Designing a minibinder for an Imm50 family immunity protein

The target is an Imm50 family immunity protein from Peptostreptococcaceae.

Target sequence: MWYDLLDNNIYITKLYNKVPNLVDIKINEMNILEEGDKVRIVFDLSSYADNPPKKWIQSEYNTTVVEIDLFEIQEINMFSMSKNIYKSDINIWRDNDNYINVDIKGRFNVSIKAIVGMIQSISGYCNQCKL

Starting binder sequence: DNDGRIRVDRFIFKIEYFDHNAKIVVEVFLNEDGKSYTVEASLSIDGEVKNEIEVIVESDDEDEAEEEAAELIEKLFEEALRRLEELHERDLRN

Co-folded model of the target and the binder:
């Protein structure tokens, strides 16, 4: 699973019976930080938590948001934006040199190579477009 | 209020480059008539707005509006990189 390669990956497994793949997701924010040495990606998962905590239920949330940080960036390649894709696919794998690679295809076409990746936070909100 | 409009999407792109930063915000609104979209995009450098673009998409197809949003993000990203590099080069001369 995509999260197996990221630090701080236990909590997401408690929120889901099966954690969604990163297919047809909505990316809300991308930050290139520390002169390109850190990248933060914020996105909605394709489905809401199966097992939401009490706070999310009480707040009537309907969307799960994940924030991923990538550290010690070796490469960032940004290509032309796709004209036709509002939603994105994210692929995460470890290559033969043990770098973490992240490919984003959709709203942005980005390739990132980093030494370490981390799930920085998982949160909920109410997306009014789903109501 | 959004003047009777519904914001259907918002995207933020931030870049930190030495002592300077850029922020791109793109928002997509469904207009009150339900038959068109407005895409608003802005670029700020070090907290000061440098470019603002508004495009009206004469279509009720949200995908067409999101395509326009993606084009504006690309345009403003290229401008942001150029401006940040120029500011950094200026800093090195001083």
């Amino acid at each position: 699973m995509w999260y197996d390669l990221l630090d701080n990956n236990i909590y997401i497994t408690k929120l889901y019976n099966k954690v969604p793949n990163l297919v047809d997701i909505k990316i809300n924010e991308m930050n290139i930080l520390e002169e390109g040495d850190k990248v933060r990606i914020v996105f909605d998962l394709s489905s809401y938590a199966d097992n939401p905590p009490k706070k999310w239920i009480q707040s009537e949330y309907n969307t799960t948001v994940v924030e991923i940080d990538l550290f010690e960036i070796q490469e960032i390649n940004m290509f032309s934006m796709s004209k036709n894709i509002y939603k994105s696919d994210i692929n995460i794998w470890r290559d033969n040199d043990n770098y973490i690679n992240v490919d984003i295809k959709g709203r942005f076409n980005v390739s990132i190579k980093a030494i370490v990746g981390m799930i920085q936070s998982i949160s909920g909100y109410c997306n009014q477009c789903k109501l | 209020d959004n003047d009777g409009r519904i914001r259907v999407d918002r995207f933020i792109f931030k870049i930190e480059y030495f002592d300077h930063n850029a922020k791109i915000v793109v928002e997509v609104f469904l207009n009150e008539d339900g038959k068109s979209y407005t895409v608003e995009a802005s670029l700020s450098i070090d907290g000061e707005v440098k470019n603002e673009i508004e495009v009206i998409v004469e279509s009720d197809d949200e995908d067409e509006a999101e395509e326009e949003a993606a084009e504006l993000i690309e345009k403003l990203f290229e401008e942001a990189l150029r401006r940040l590099e120029e500011l950094h080069e200026r800093d090195l001369r001083n």

All the structures and binding effects described here come from computation, not from laboratory measurement.

1. The first candidate makes the binder substitutions Phe13Tyr + Phe18Leu, and predicted affinity is far lower than for the starting design. Originally, Phe13 on the binder's first strand sits against the target's Met30, Ile32 and Met78, while Phe18 in the following loop touches target Glu35. The variant cannot be placed reliably on the target, so its contacts are unknown. A hydroxyl may be unwelcome among those greasy side chains, but either substitution could be responsible. The starting design remains the baseline, meaning the best design so far.

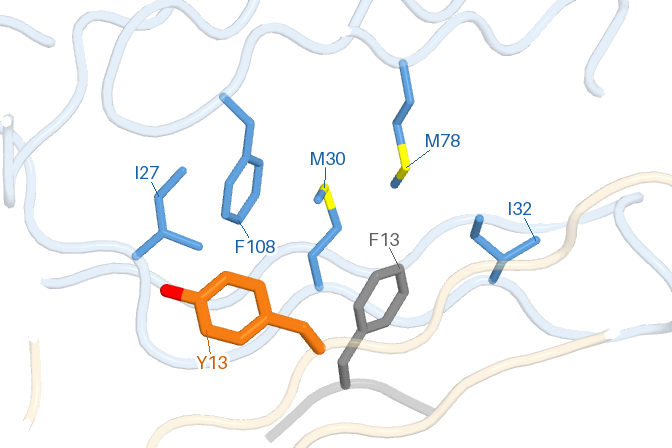
Phe13Tyr, with the old side chain in gray, the new one in orange, and target residues Ile27, Met30, Ile32, Met78 and Phe108 in blue. Dashes in these pictures mark polar contacts in a single prediction; the text follows the consensus of the predictions, so the two can differ.

2. Lys14Arg raises predicted affinity. Both lysine and arginine form a salt bridge with target Glu29 and pair their backbone with target Met30 and Ile32. The hydrogen bond to target Asn31, previously made by the backbone, now comes from the side chain, and binder Phe11 gains contact with target Met30. Arginine's broad charged tip may be better at reaching neighboring partners together. Arg14 is carried forward.

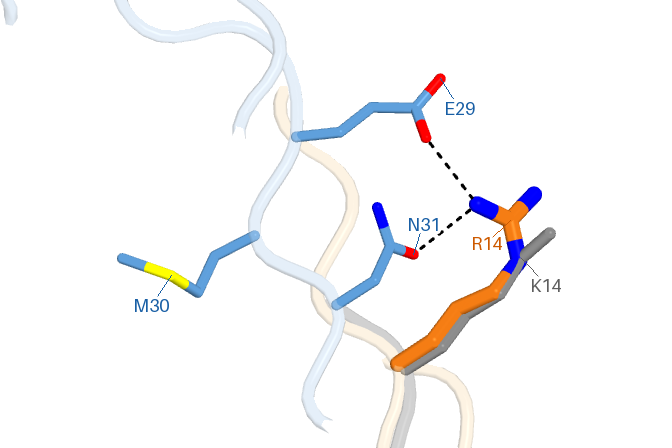
Lys14Arg beside target residues Glu29, Met30 and Asn31.

3. With Phe11Tyr + Phe77Tyr, predicted affinity is much lower. In the baseline, Phe11 lies across the target stretch from Ile27 to Met30 and reaches Arg107, while Phe77 on the binder's first helix meets target Met78. No dependable bound arrangement emerges for the variant. Each substitution adds only a hydroxyl, which suggests that at least one site lacks the room or the hydrogen-bond partner for it.

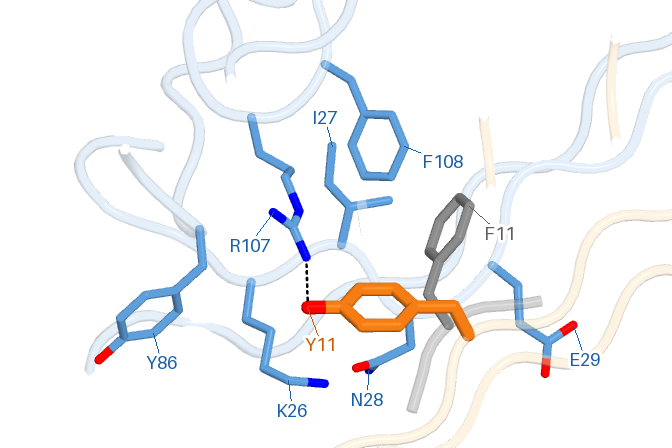
Phe11Tyr among target residues including Ile27, Asn28, Glu29 and Arg107.

4. Phe18His + Ala70Asp leaves predicted affinity about the same. Ala70 only grazes target Arg107, whereas aspartate forms a salt bridge with it and touches target Met81. In the loop, His18 stays against target Glu35 but loses the backbone hydrogen bond that Phe18 makes there. The gain and loss may cancel, or both may be minor. Neither substitution is kept.

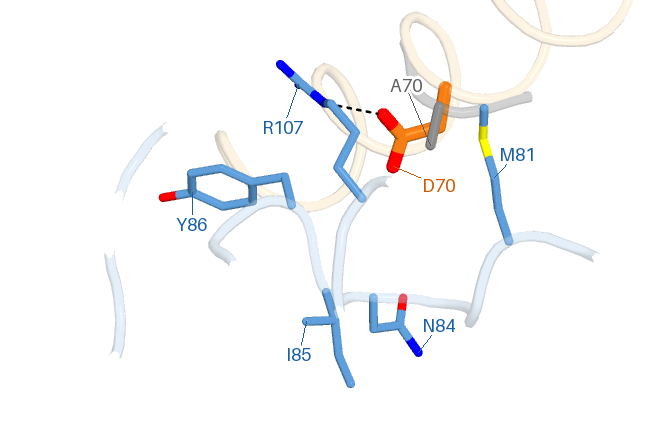
Ala70Asp with target residues Met81, Asn84, Ile85, Tyr86 and Arg107.

5. Ile12Thr + Arg14Glu makes little difference to predicted affinity. Both positions lose contact with target Glu29, including the salt bridge, yet their backbone hydrogen bonds to target Asn28, Met30 and Ile32 survive. Elsewhere, binder Phe18 leaves target Glu35, while binder Ile15, Asp63 and Glu67 pick up target Ile32, Tyr86 and Asn84, respectively. The intact strand pairing and new contacts may explain why a charge reversal is tolerated. The baseline stands.

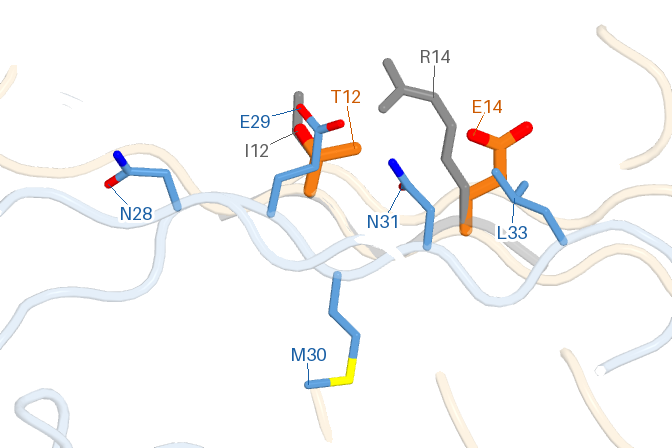
Ile12Thr + Arg14Glu opposite target residues Asn28, Glu29, Met30, Asn31 and Leu33.

6. For Glu74Thr, predicted affinity is essentially unchanged. The glutamate on the binder's helix rests against target Ser80 and hydrogen-bonds to it, while the shorter threonine keeps the contact without the bond. That bond seems to be worth little, perhaps because water can replace it. Glu74 stays.

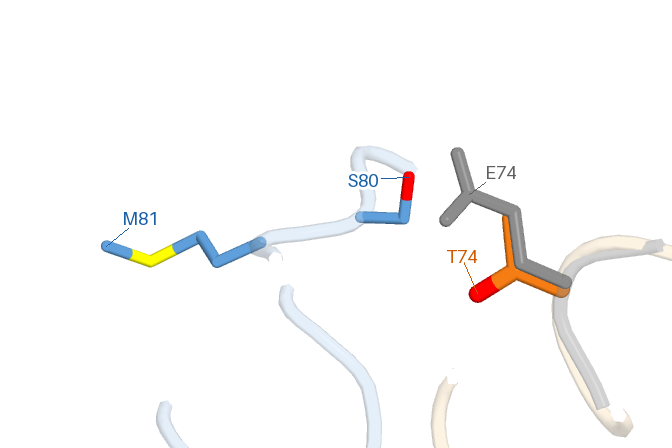
Glu74Thr next to target residues Ser80 and Met81.

7. Glu16Phe + Glu67Trp sends predicted affinity far lower. Glu16 pairs its backbone with target Ile32, lies against Leu33 and hydrogen-bonds to the backbone of Glu34. Phenylalanine retains only the Leu33 contact, and binder Phe18 also loses its bond to target Glu35. Glu67 merely brushes target Lys83, and tryptophan finds no lasting partner. The lost hydrogen bonds make position 16 the likelier cause, though the pair does not isolate it.

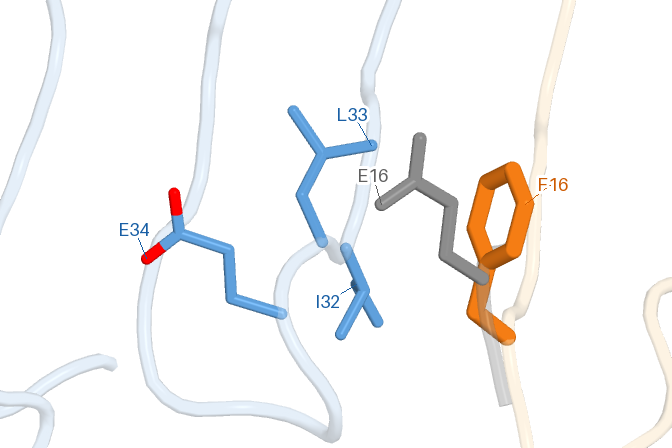
Glu16Phe alongside target residues Ile32, Leu33 and Glu34.

8. Next is Asp9Val + Glu66Ile, whose predicted affinity is much lower. Asp9 forms salt bridges with the target's Lys26 and Arg107, but valine just touches Arg107. Position 66 trades its contact with target Tyr86 for one with Arg107, which binder Ile73 no longer reaches. Replacing both acids with hydrocarbon probably leaves this positively charged part of the target poorly matched.

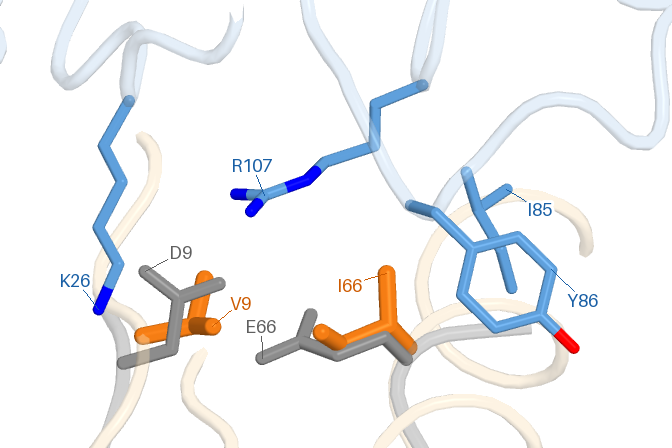
Asp9Val + Glu66Ile with target residues Lys26, Ile85, Tyr86 and Arg107.

9. Tyr17Phe + Asp19Gly gives higher predicted affinity. Tyr17 hardly reaches target Glu35, whereas phenylalanine settles against Ile32, Glu35 and Gly36. Asp19 has no persistent partner, but the glycine backbone hydrogen-bonds to target Glu35. Binder Phe18 gives up its packing there, and binder Glu74 gains target Met81. Shedding a hydroxyl may let the ring sit closer, while glycine may free the loop and remove repulsion near an acidic patch. Both substitutions enter the baseline.

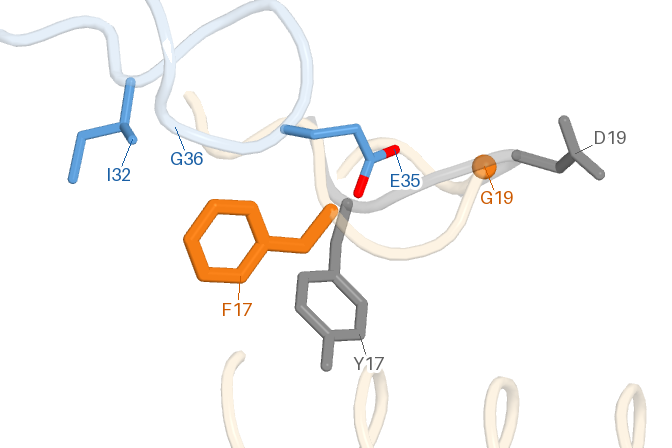
Tyr17Phe + Asp19Gly near target residues Ile32, Glu35 and Gly36.

10. After Val8Lys, predicted affinity holds about level. Lysine touches target Cys129 just as valine does. Farther away, binder Glu74 gains a hydrogen bond to target Ser80, and binder Phe13 loses contact with target Phe108. Position 8 appears to accept a long, charged side chain without benefiting from it, and valine is retained.

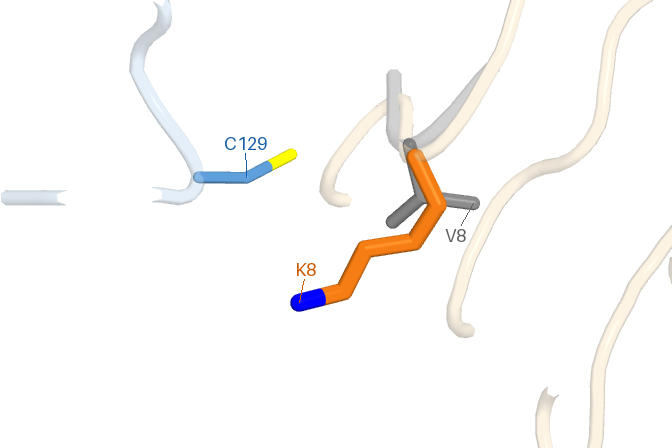
Val8Lys beside target residue Cys129.

11. Val8Tyr yields predicted affinity similar to the baseline's and is not kept. The aromatic ring meets the same target residue, Cys129, and adds no new partner. With branched, charged and aromatic side chains all faring alike, this contact seems to have little chemical preference.

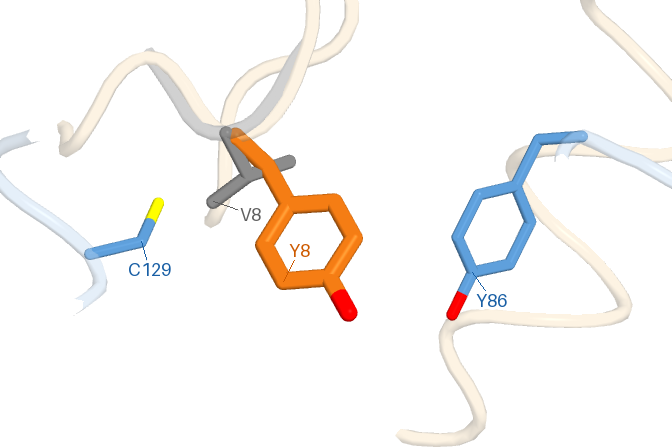
Val8Tyr with target residues Tyr86 and Cys129.

12. Glu16Asp + Phe17Tyr lowers predicted affinity. In the current baseline, Glu16 pairs its backbone with target Ile32 and Glu35, and its side chain bonds to the backbone of target Glu34. Aspartate keeps the Ile32 pairing and the Leu33 contact but loses the bonds to Glu34 and Glu35. The restored Tyr17 leaves target Ile32 and Gly36 and only skims Glu35. A shorter acid, an added hydroxyl or both may loosen this end of the strand.

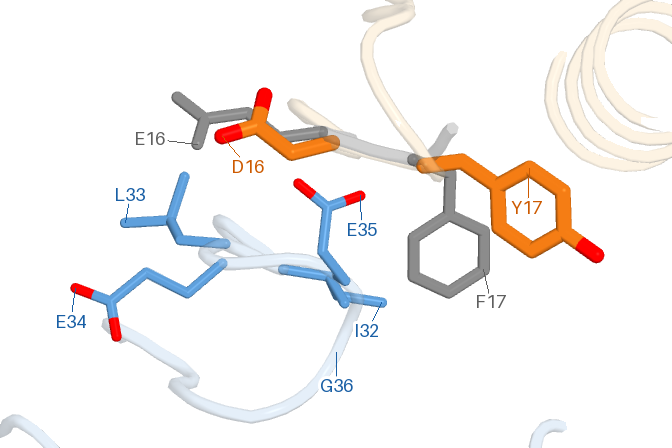
Glu16Asp + Phe17Tyr along target residues Ile32 through Gly36.

13. The candidate with Glu16Leu + Glu66Trp has far lower predicted affinity. Leu16 keeps only the backbone pairing with target Ile32, and neighboring Phe17 loses target Ile32 and Glu35. Trp66, by contrast, keeps target Tyr86 and adds both Arg107 and a hydrogen bond to the backbone of Ile85. Binder Glu71 also gains a salt bridge with target Lys83. The gains along the helix apparently cannot offset the losses on the strand, although tryptophan may carry a cost of its own.

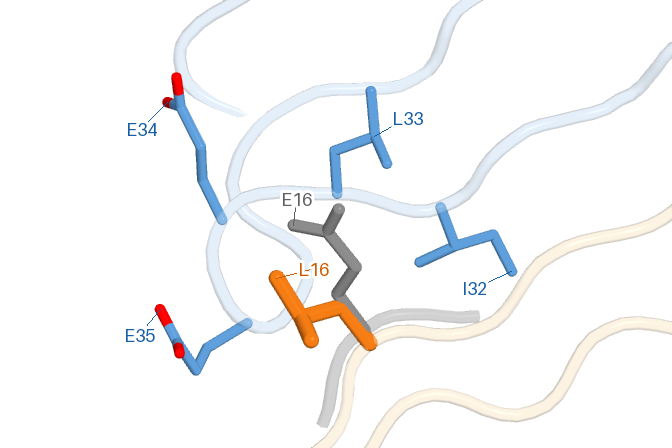
Glu16Leu facing target residues Ile32, Leu33, Glu34 and Glu35.

14. Phe13Tyr, now on its own, makes predicted affinity much lower. Phe13 nestles among the target's Met30, Ile32, Met78 and Phe108, and with tyrosine there is no trustworthy model of the complex. This hydrophobic pocket probably cannot accommodate a hydroxyl or compensate it for leaving water. The substitution is enough to account for the first candidate's result, which leaves the effect of Phe18Leu unknown.

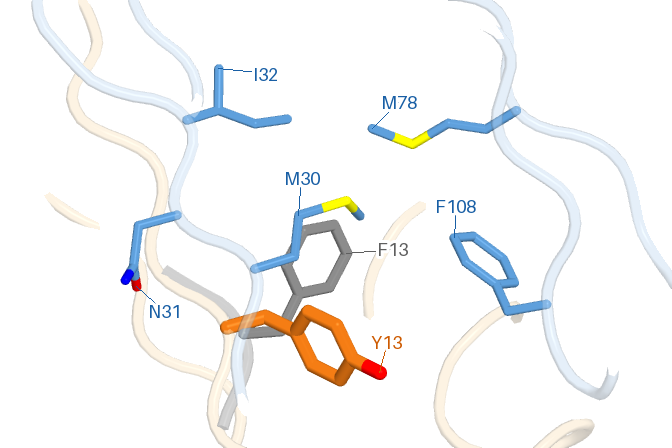
Phe13Tyr amid target residues Met30, Asn31, Ile32, Met78 and Phe108.

15. With Gly19Asn + Glu67Asn, predicted affinity scarcely moves. Asn19 preserves the backbone hydrogen bond to target Glu35, so that bond does not require glycine. Asn67 stays against target Lys83 and adds a hydrogen bond to the backbone of target Asn84, with no evident net benefit. The baseline keeps Gly19 and Glu67.

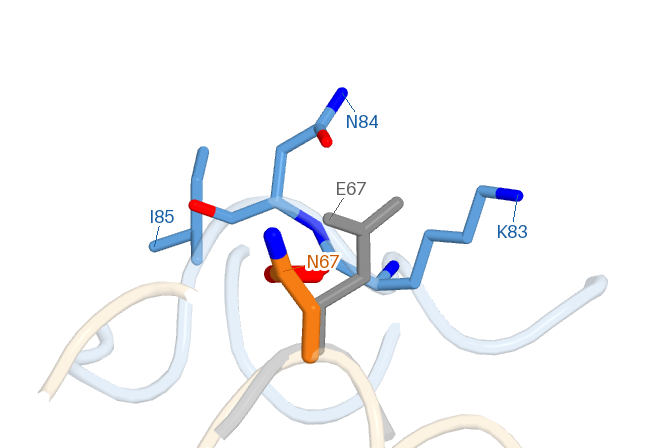
Glu67Asn near target residues Lys83, Asn84 and Ile85.

16. Phe11Arg + Phe77Trp brings predicted affinity sharply lower. Baseline Phe11 spans target Ile27 through Met30 as well as Arg107 and Phe108, and Phe77 leans on target Met78. The variant's placement is too uncertain to read contacts from. Arginine would put a positive charge near target Arg107 and tryptophan might crowd Met78, but their effects cannot be separated.

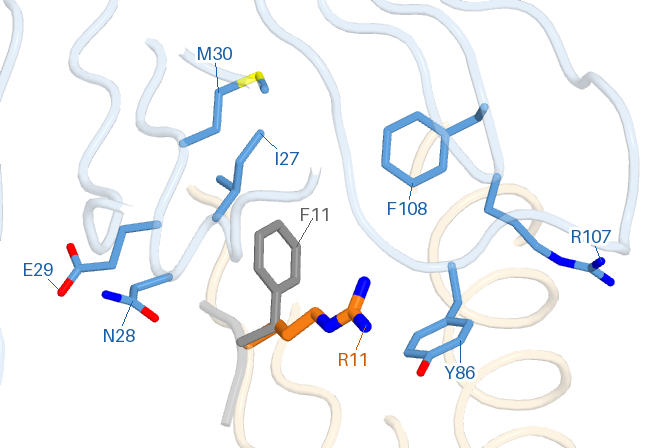
Phe11Arg with target residues including Ile27, Asn28, Met30, Arg107 and Phe108.

17. For Glu16Asp + Glu74Gln, predicted affinity is lower. Asp16 again loses the hydrogen bonds to target Glu34 and Glu35, and binder Phe17, though unchanged, loses target Ile32, Glu35 and Gly36. Position 74 goes from touching target Met81 to bonding with its backbone. Both Asp16 candidates show the same local losses, suggesting that glutamate's reach matters here and that charge alone is not enough.

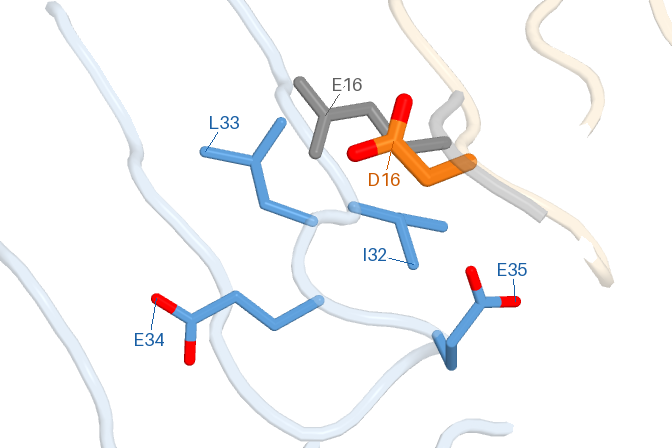
Glu16Asp beside target residues Ile32, Leu33, Glu34 and Glu35.

18. Gly19Ala + Phe77Glu results in lower predicted affinity. Alanine loses the backbone bond to target Glu35, and binder Phe17 comes away from the target, although Phe18, Ala70 and Glu74 gain contacts. Glu77 still touches target Met78, but it offers a charge where there was a nonpolar ring. That mismatch could be responsible, as could a loop shape that suits glycine and asparagine better than alanine.

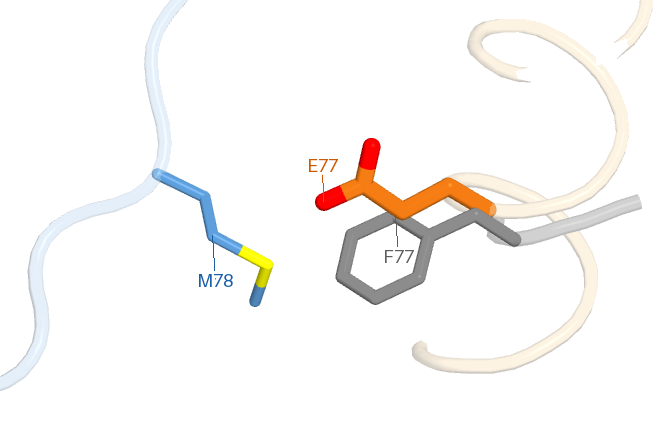
Phe77Glu next to target residue Met78.

19. With Ile15Leu + Ile73Phe, predicted affinity is higher. Ile15 makes only glancing contact with target Ile32, whereas leucine rests against it. On the helix, Phe73 keeps isoleucine's contact with target Phe108 and extends to Met81. Binder Phe11 loses target Ile27, Glu29 and Met30, but fuller hydrophobic packing at the substituted sites plausibly outweighs that. Both substitutions are carried forward, with their individual shares unknown.

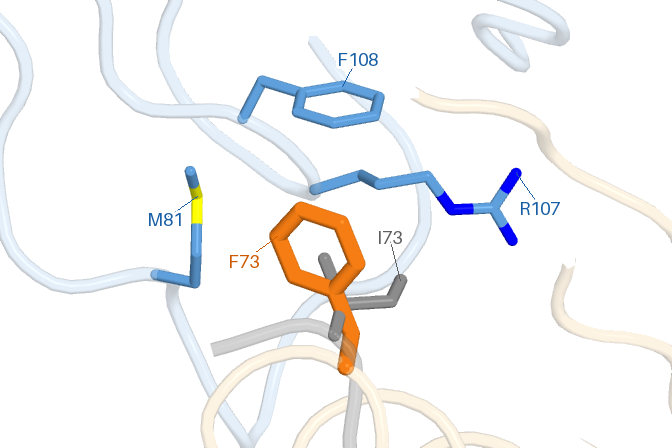
Ile73Phe with target residues Met81, Arg107 and Phe108.

The best design overall is candidate 19, which carries Lys14Arg + Ile15Leu + Tyr17Phe + Asp19Gly + Ile73Phe. Its predicted affinity is far higher than the starting design's, and its interface is modelled with confidence.

Final binder sequence: DNDGRIRVDRFIFRLEFFGHNAKIVVEVFLNEDGKSYTVEASLSIDGEVKNEIEVIVESDDEDEAEEEAAELFEKLFEEALRRLEELHERDLRN

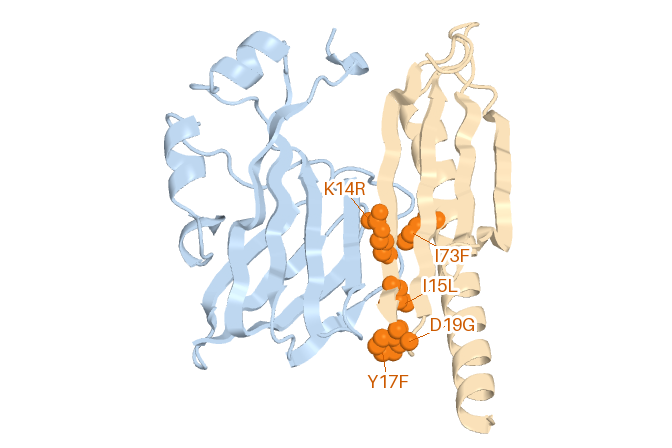
The final complex, with the target in pale blue, the binder in pale orange, and side chains that differ from the start as orange spheres.

The predictions favor a binder that lays a strand along the target's own, with binder positions 12, 14 and 16 making backbone hydrogen bonds to target Asn28, Met30, Ile32 and Glu35. Beside that pairing, they favor nonpolar side chains. The clearest case is Phe13, in the pocket formed by target Met30, Ile32, Met78 and Phe108. Binder Leu15, Phe73 and Phe77 cover the same hydrophobic surface and Phe11 lies nearby, though the evidence for these comes from paired substitutions.

At the target's Glu34 to Gly36 loop, the preferred binder combination is glutamate at 16, phenylalanine at 17 and glycine at 19, where asparagine also appears acceptable. Near target Lys26 and Arg107, the predictions favor keeping the acidic pair Asp9 and Glu66. Arginine is preferred to lysine at binder position 14, although its salt bridge seems dispensable. Position 8 is permissive, and position 74 accepts threonine.

The clearest thing to avoid is tyrosine at binder position 13. Predicted affinity is also lower in every candidate that replaces Glu16, Phe11 or Phe77, always alongside another change. Extra polar contacts from the helix bring no net gain in the candidates that have them, so the predictions put intact strand pairing and a close hydrophobic fit first.